Nanobody mutations and predicted binding to a TRM112-like protein

Target, multifunctional methyltransferase subunit TRM112-like protein At1g22270: MRLLTHNMLSSNIKGVANGFPLKIEVEKVVQKEVDFNIDFLKNMFYKVEWKALAEASRTMGYAELPENADAAMLESDDFLHKFHHALLELHLEEGALVCPETGRKFPVTKGIPNMLLHEDEV

Starting nanobody, numbered sequentially along its chain: EVQLVESGGGLVQPGGSLTLSCAASGFTFSLNFMAWYRQAPGKKRELVAAIDPLGDRDYMDSVKGRFTISRDNAKNSVYLQMNSLRAEDTAVYYCARRQFTLKRATSWGQGTLVTVSS

Modelled complex:
Amino acid sequence: MRLLTHNMLSSNIKGVANGFPLKIEVEKVVQKEVDFNIDFLKNMFYKVEWKALAEASRTMGYAELPENADAAMLESDDFLHKFHHALLELHLEEGALVCPETGRKFPVTKGIPNMLLHEDEV
Amino acid sequence: EVQLVESGGGLVQPGGSLTLSCAASGFTFSLNFMAWYRQAPGKKRELVAAIDPLGDRDYMDSVKGRFTISRDNAKNSVYLQMNSLRAEDTAVYYCARRQFTLKRATSWGQGTLVTVSS
């Protein structure tokens, strides 16, 4: 599971009002190379919940992201490479996602969160 | 205006194969998670498969190893390759956009019917 996916996930269990961000319990992290794309990063910057990304990144063992970010930082090539690495190249291979309100755990096995298939309410 | 148009449904025998297609317009396709849902008569709509903007895939357990989701960002299209079809796969299949900021499916196609029968 990439941190891009983590930033998109929330707990949609009946009766949960504040299901975002999900807590991460790490057993295994892997890194997977992704082609650098500035336009993708600049567009995604305005969509991500930055504090959730920065905290998740630290939990995944990558402490290079600033606690706070703003659009002026998109002019820094160093910032863009750090953002790219954290968002796209860190994978939770084994572990769990935890509802911040209820404590319910959703296992991640072989990089696949079992949560998307259990949270499909229309 | 967001539009999602499914095609490729039909009648197929058990053990057969179908490819579903979904043409998308009215949003930045390359930035969105895409998904296939299905709804059998008298049942709730269920998520079958999902694909992130970079091609990472997820599947419901009963279709793993039989179904493959894919996307072509140049054609604004998402596909579902369905192999080894079973009677329980009979449903209306829907293409969906999962909006990043809402963290759920927010736009649906009209659906395409898949019937698996001998």

All structures and binding outcomes here are computed predictions rather than experimental measurements.

1. Q: The starting binder is the first template, and its CDR2 residue Asp58 rests against target Ile112. What does threonine in place of Asp58 do? A: Predicted affinity rises, and this candidate becomes the template. Thr58 meets target Pro113, while binder Asp56 trades its salt bridge with target Arg2 for hydrogen bonds to that residue's backbone and target Thr5. An uncharged side chain probably suits this nonpolar patch better.

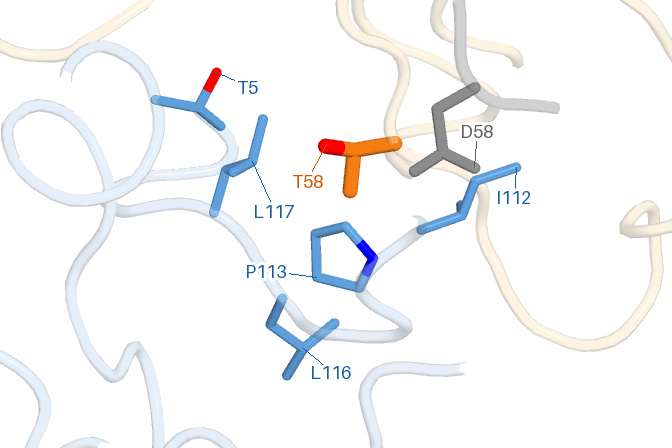
Threonine (orange) in place of Asp58 (gray), with target Thr5, Ile112 and Pro113 (blue). In every panel, a dashed line is a polar contact in that particular model; the text counts only contacts that most of the models share.

2. Q: Binder Asp52 forms a salt bridge with target Arg2 and a hydrogen bond with Thr5. How does tyrosine in place of Asp52 fare? A: Predicted affinity falls sharply. No reliable complex emerges, plausibly because the bulky, neutral ring cannot reproduce those interactions.

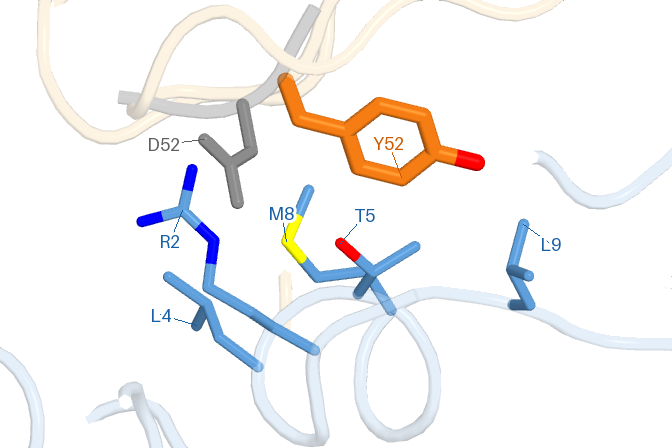
Tyrosine in place of Asp52, with target Arg2, Leu4 and Thr5.

3. Q: Binder Leu31 touches target Phe40, Asn43 and Met44, while binder Asp56 hydrogen-bonds to target Arg2 and Thr5. What follows from asparagine in place of each? A: The candidate is far less likely to bind, by the model. Its placement is uncertain, and either mutation could be responsible.

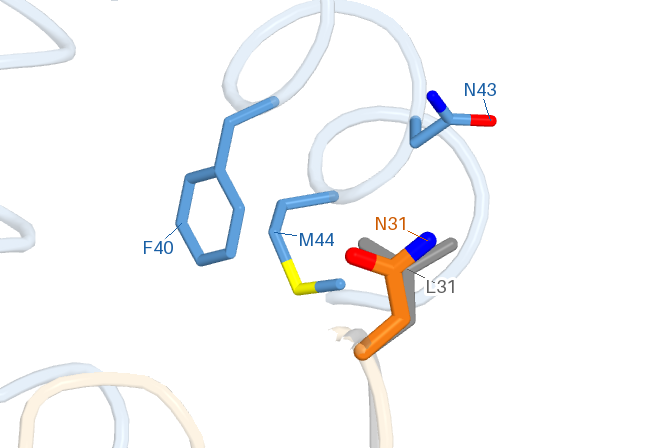
Asparagine in place of Leu31, overlaid on the template's pose, with target Phe40, Asn43 and Met44.

4. Q: Binder Thr58 contacts target Pro113, and CDR3's Phe100 lies against target Leu4, Asn7, Met8, Lys47 and Val48. What about aspartate in place of Thr58 with proline in place of Phe100? A: Predicted affinity drops steeply, with no dependable pose. Aspartate undoes the earlier gain, and proline probably adds harm by removing a broad aromatic surface and constraining the loop.

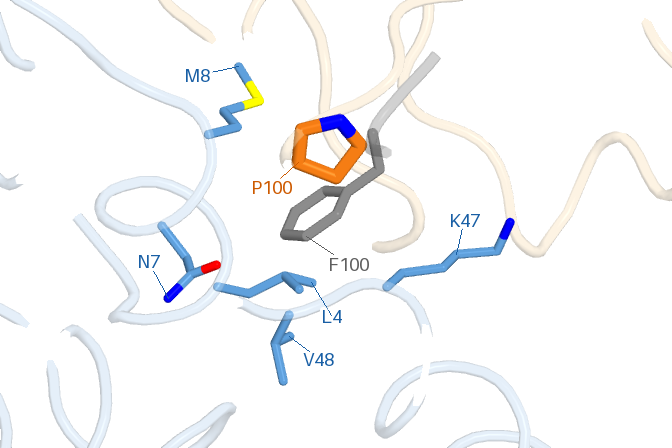
Proline in place of Phe100, with target Leu4, Met8 and Lys47.

5. Q: Binder Phe33, in CDR1, sits against target Leu4, Thr5 and Met8, and binder Arg104 against target Glu121. What happens with arginine in place of Phe33 and lysine in place of Arg104? A: Binding becomes much less likely, by the model, which finds no convincing arrangement. Burying a charge among nonpolar residues may be the cost, though neither mutation is tested alone.

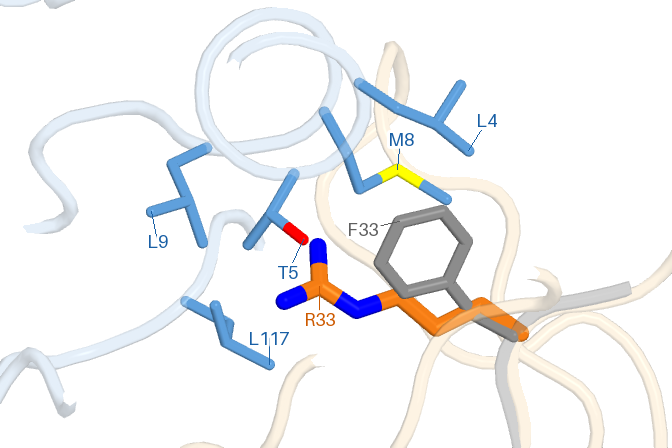
Arginine in place of Phe33, overlaid on the template's pose, with target Leu4, Thr5 and Met8.

6. Q: At that same target patch, what does valine in place of Phe33 do alone? A: Predicted affinity falls a long way. The pose is unresolved, but valine, although hydrophobic, is probably too short to fill the ring's space.

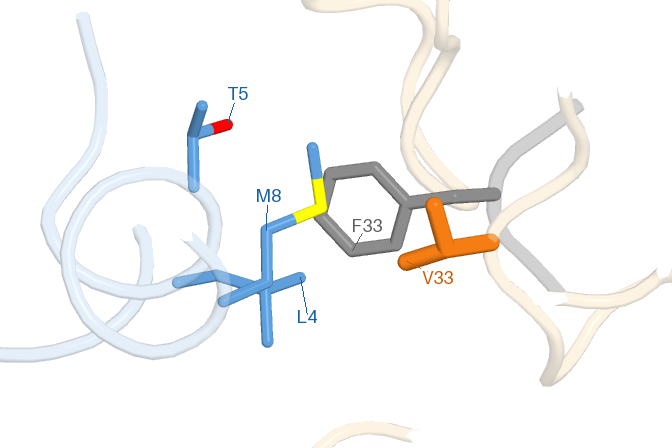
Valine in place of Phe33, with target Leu4, Thr5 and Met8.

7. Q: Binder Phe33 covers that patch, while binder Arg57 only grazes target Ile112 and Pro113. How do tyrosine in place of Phe33 and methionine in place of Arg57 fare? A: The loss in predicted affinity is large. Tyr33 retains only target Met8, Met57 makes no lasting contact, and binder Asp56 loses its hydrogen bonds. The added hydroxyl may not fit, though Met57 could contribute.

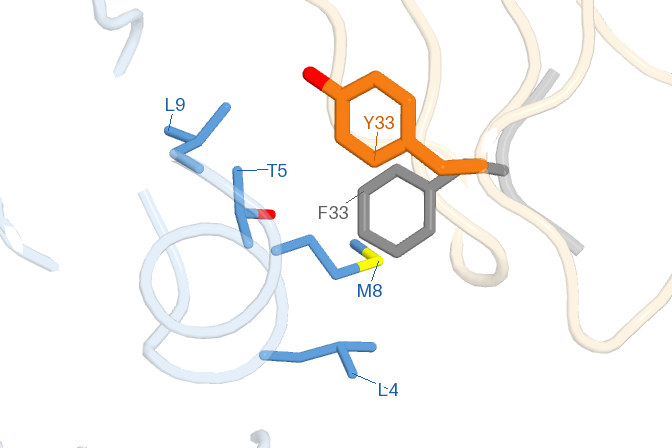
Tyrosine in place of Phe33, with target Leu4, Thr5 and Met8.

8. Q: Binder Thr58 touches target Pro113; binder Lys103 hydrogen-bonds to target Asn7 and lies against Met8 and Phe20. What comes of isoleucine in place of Thr58 and arginine in place of Lys103? A: The candidate is more likely to bind, by the model, and becomes the template. Arg103 keeps lysine's contacts, while Ile58 reaches target Thr5, Leu9, Pro113 and Met115. Broader hydrophobic packing is a plausible reason, although the mutations are not separated.

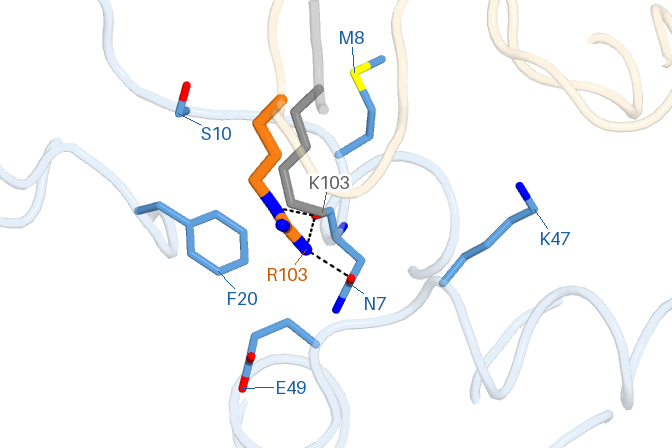
Arginine in place of Lys103, with target Asn7, Met8 and Phe20.

9. Q: Binder Ile58 has those contacts, while binder Gln99 has no consistent partner. What is the effect of leucine in place of Ile58 and aspartate in place of Gln99? A: Predicted affinity rises sharply, and both mutations enter the template. Leu58 keeps target Leu9, Pro113 and Met115 but loses Thr5, and Asp99 merely brushes target Met8. These contacts do not explain the gain.

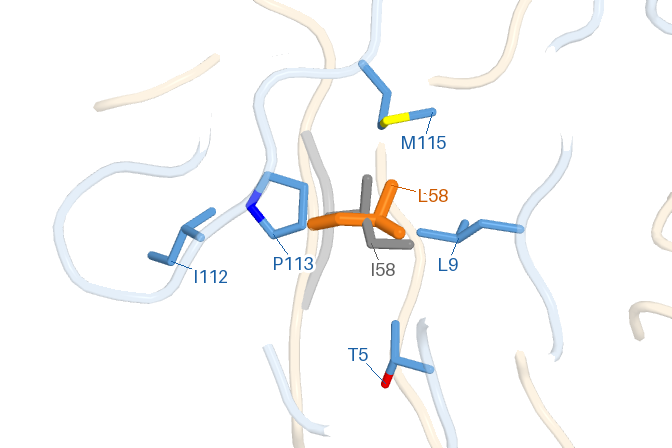
Leucine in place of Ile58, with target Leu9, Pro113 and Met115.

10. Q: Binder Phe33 still meets target Leu4, Thr5 and Met8. What about tryptophan in place of Phe33? A: Predicted affinity falls. Trp33 touches only target Met8, suggesting that the larger ring cannot settle where phenylalanine does.

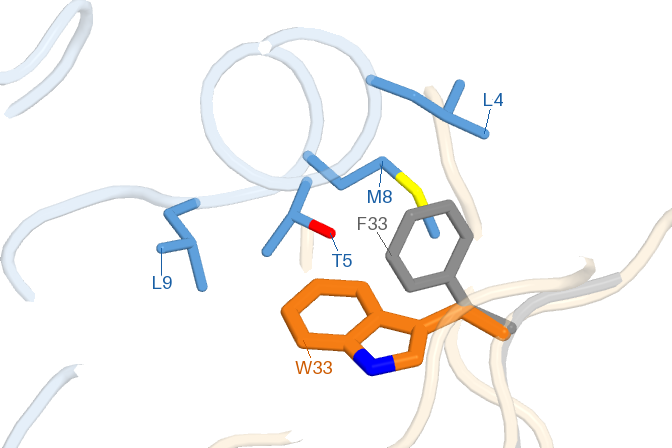
Tryptophan in place of Phe33, with target Leu4, Thr5 and Met8.

11. Q: Binder Tyr59 leans on target Ile112 and shares a backbone hydrogen bond with Met115; binder Arg98 forms a salt bridge with target Glu121. What do asparagine in place of Tyr59 and glycine in place of Arg98 do? A: By the model, binding is less likely. Asn59 only skims target residues 112–115, the salt bridge disappears, and binder Lys64 loses its hydrogen bond to target Ile112. Any of these losses could matter.

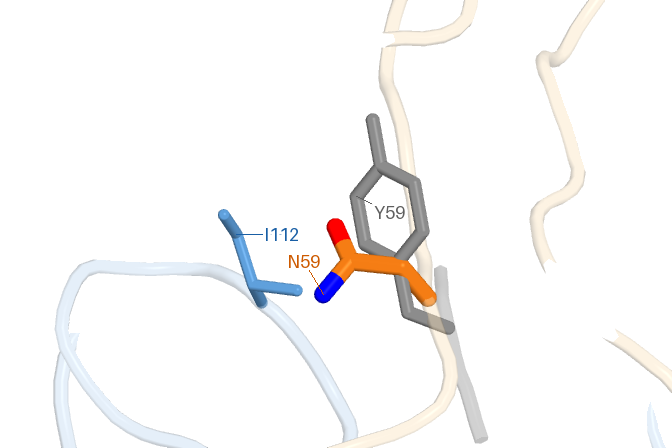
Asparagine in place of Tyr59, with target Ile112.

12. Q: Binder Leu54 nestles against target Phe40 and Leu88. How does aspartate in place of Leu54 fare? A: Predicted affinity falls steeply. Asp54 gains a salt bridge with target Arg2, which apparently cannot repay the lost hydrophobic packing.

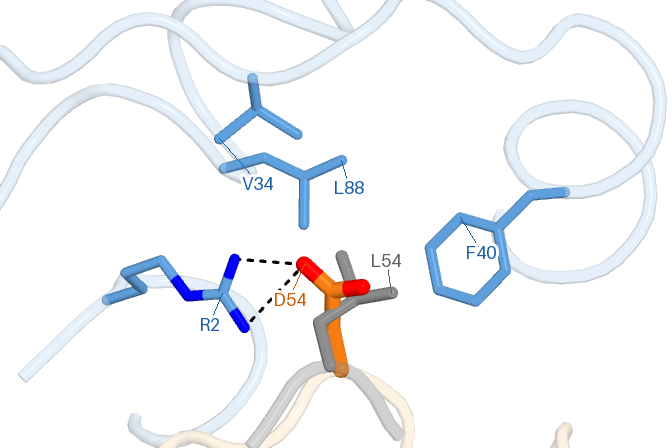
Aspartate in place of Leu54, with target Arg2, Phe40 and Leu88.

13. Q: Binder Ser30 grazes target Phe40, part of the patch under binder Leu54. What follows from arginine in place of Ser30 and phenylalanine in place of Leu54? A: The model rates this candidate less likely to bind. Arg30 brushes target Asn37 and Phe54 adds target Arg2, Leu4 and Val34, but binder Leu31 loses target Asn43 and Met44. Either larger side chain may displace CDR1.

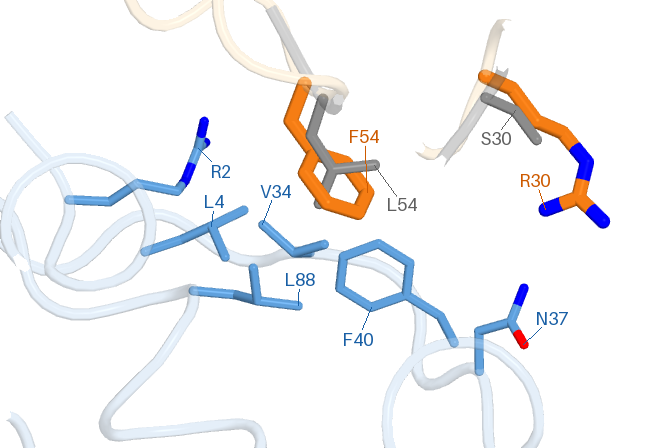
Arginine in place of Ser30 and phenylalanine in place of Leu54, with target Asn37, Phe40 and Leu88.

14. Q: Binder Leu31 contacts target Phe40, Asn43 and Met44. What does glutamine in place of Leu31 do? A: Predicted affinity is about level, and the template stays. Gln31 touches and hydrogen-bonds to target Asn43, perhaps offsetting the lost nonpolar contacts.

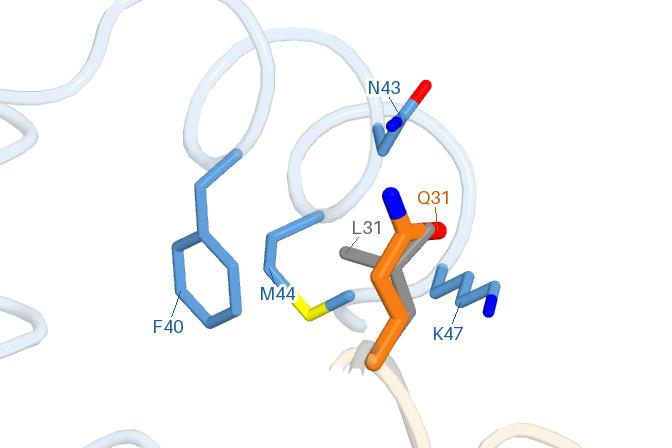
Glutamine in place of Leu31, with target Phe40, Asn43 and Met44.

15. Q: Against the same target helix, what about aspartate in place of Leu31? A: The candidate is about as likely to bind, by the model, and leucine is retained. Asp31 hydrogen-bonds to target Asn43 and touches Met44. This tolerance suggests that candidate 3 suffers mainly from losing binder Asp56.

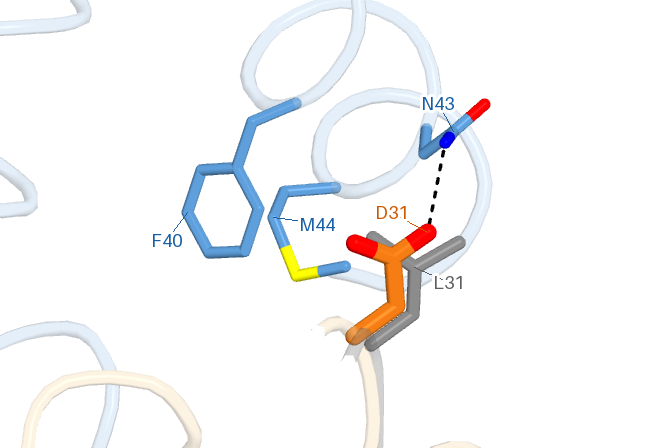
Aspartate in place of Leu31, with target Phe40, Asn43 and Met44.

16. Q: Binder Tyr59 engages target Ile112 and Met115; binder Arg103 hydrogen-bonds to target Asn7's backbone and touches Met8 and Phe20. What happens with glutamate in place of Tyr59 and leucine in place of Arg103? A: Predicted affinity plunges. Glu59 makes only glancing contacts, Leu103 has no stable partner, and binder Leu58 loses target Met115. Both sites probably contribute.

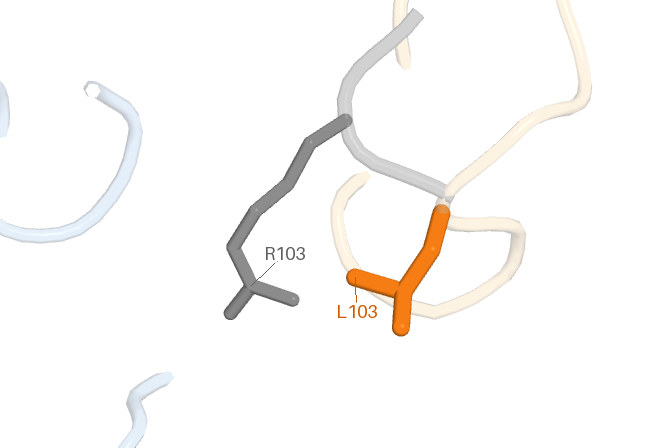
Leucine in place of Arg103, with the template overlaid on the candidate's pose.

17. Q: Binder Leu58 covers target Leu9, Pro113 and Met115, beside binder Tyr59 on target Ile112. How do asparagine in place of Leu58 and lysine in place of Tyr59 fare? A: Predicted affinity declines. Lys59 preserves the contact with target Ile112 and the backbone pairing, whereas Asn58 keeps only target Pro113. Reduced packing at 58 is a likely cause, though it is not isolated.

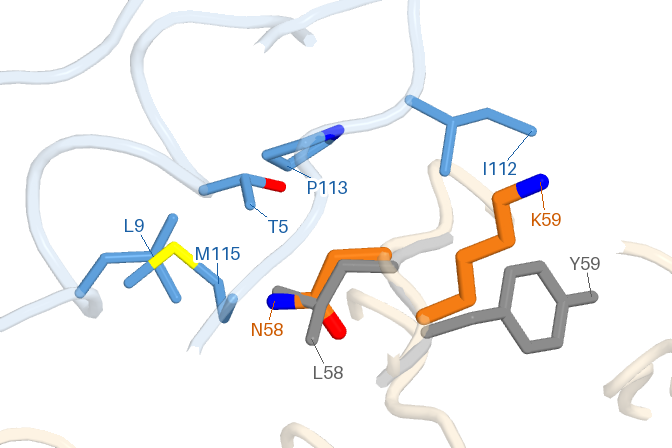
Asparagine in place of Leu58 and lysine in place of Tyr59, with target Leu9, Ile112, Pro113 and Met115.

The best design overall is candidate 9, which carries Leu58, Asp99 and Arg103 and is far more likely to bind than the start, by the model: EVQLVESGGGLVQPGGSLTLSCAASGFTFSLNFMAWYRQAPGKKRELVAAIDPLGDRLYMDSVKGRFTISRDNAKNSVYLQMNSLRAEDTAVYYCARRDFTLRRATSWGQGTLVTVSS

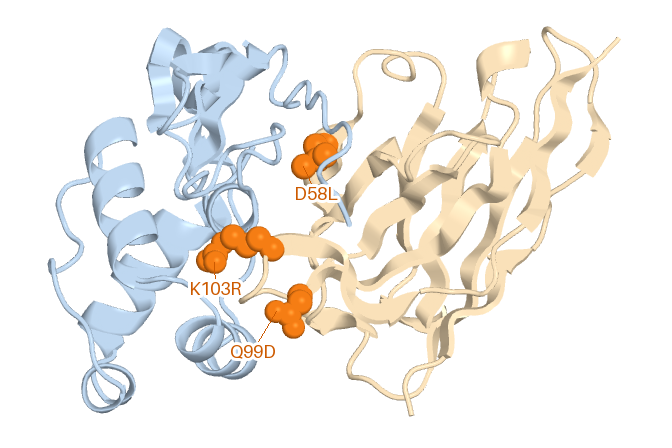
The final complex, with the target pale blue, the binder pale orange and side chains that differ from the start as orange spheres.

Against this target, the predictions favor closely fitted hydrophobic side chains. Binder Phe33 and Phe100 cover target Leu4 and Met8, binder Leu54 covers target Phe40 and Leu88, and binder Leu58 covers target Leu9, Pro113 and Met115.

Around these, they favor keeping the polar network: binder Asp52 and Asp56 facing target Arg2 and Thr5, a long, basic side chain at binder position 103 reaching target Asn7, and binder Tyr59 pairing backbones with target Met115. Binder Arg98 and Asp99 may help, but the evidence for them, as for positions 56, 59, 100 and 103, comes only from paired mutations. Binder position 31 accepts leucine, glutamine or aspartate.

The predictions disfavor shrinking or enlarging binder Phe33, a bulky neutral ring at 52, and aspartate at 54 or 58. A new salt bridge or extra contacts need not raise predicted affinity when existing packing is lost.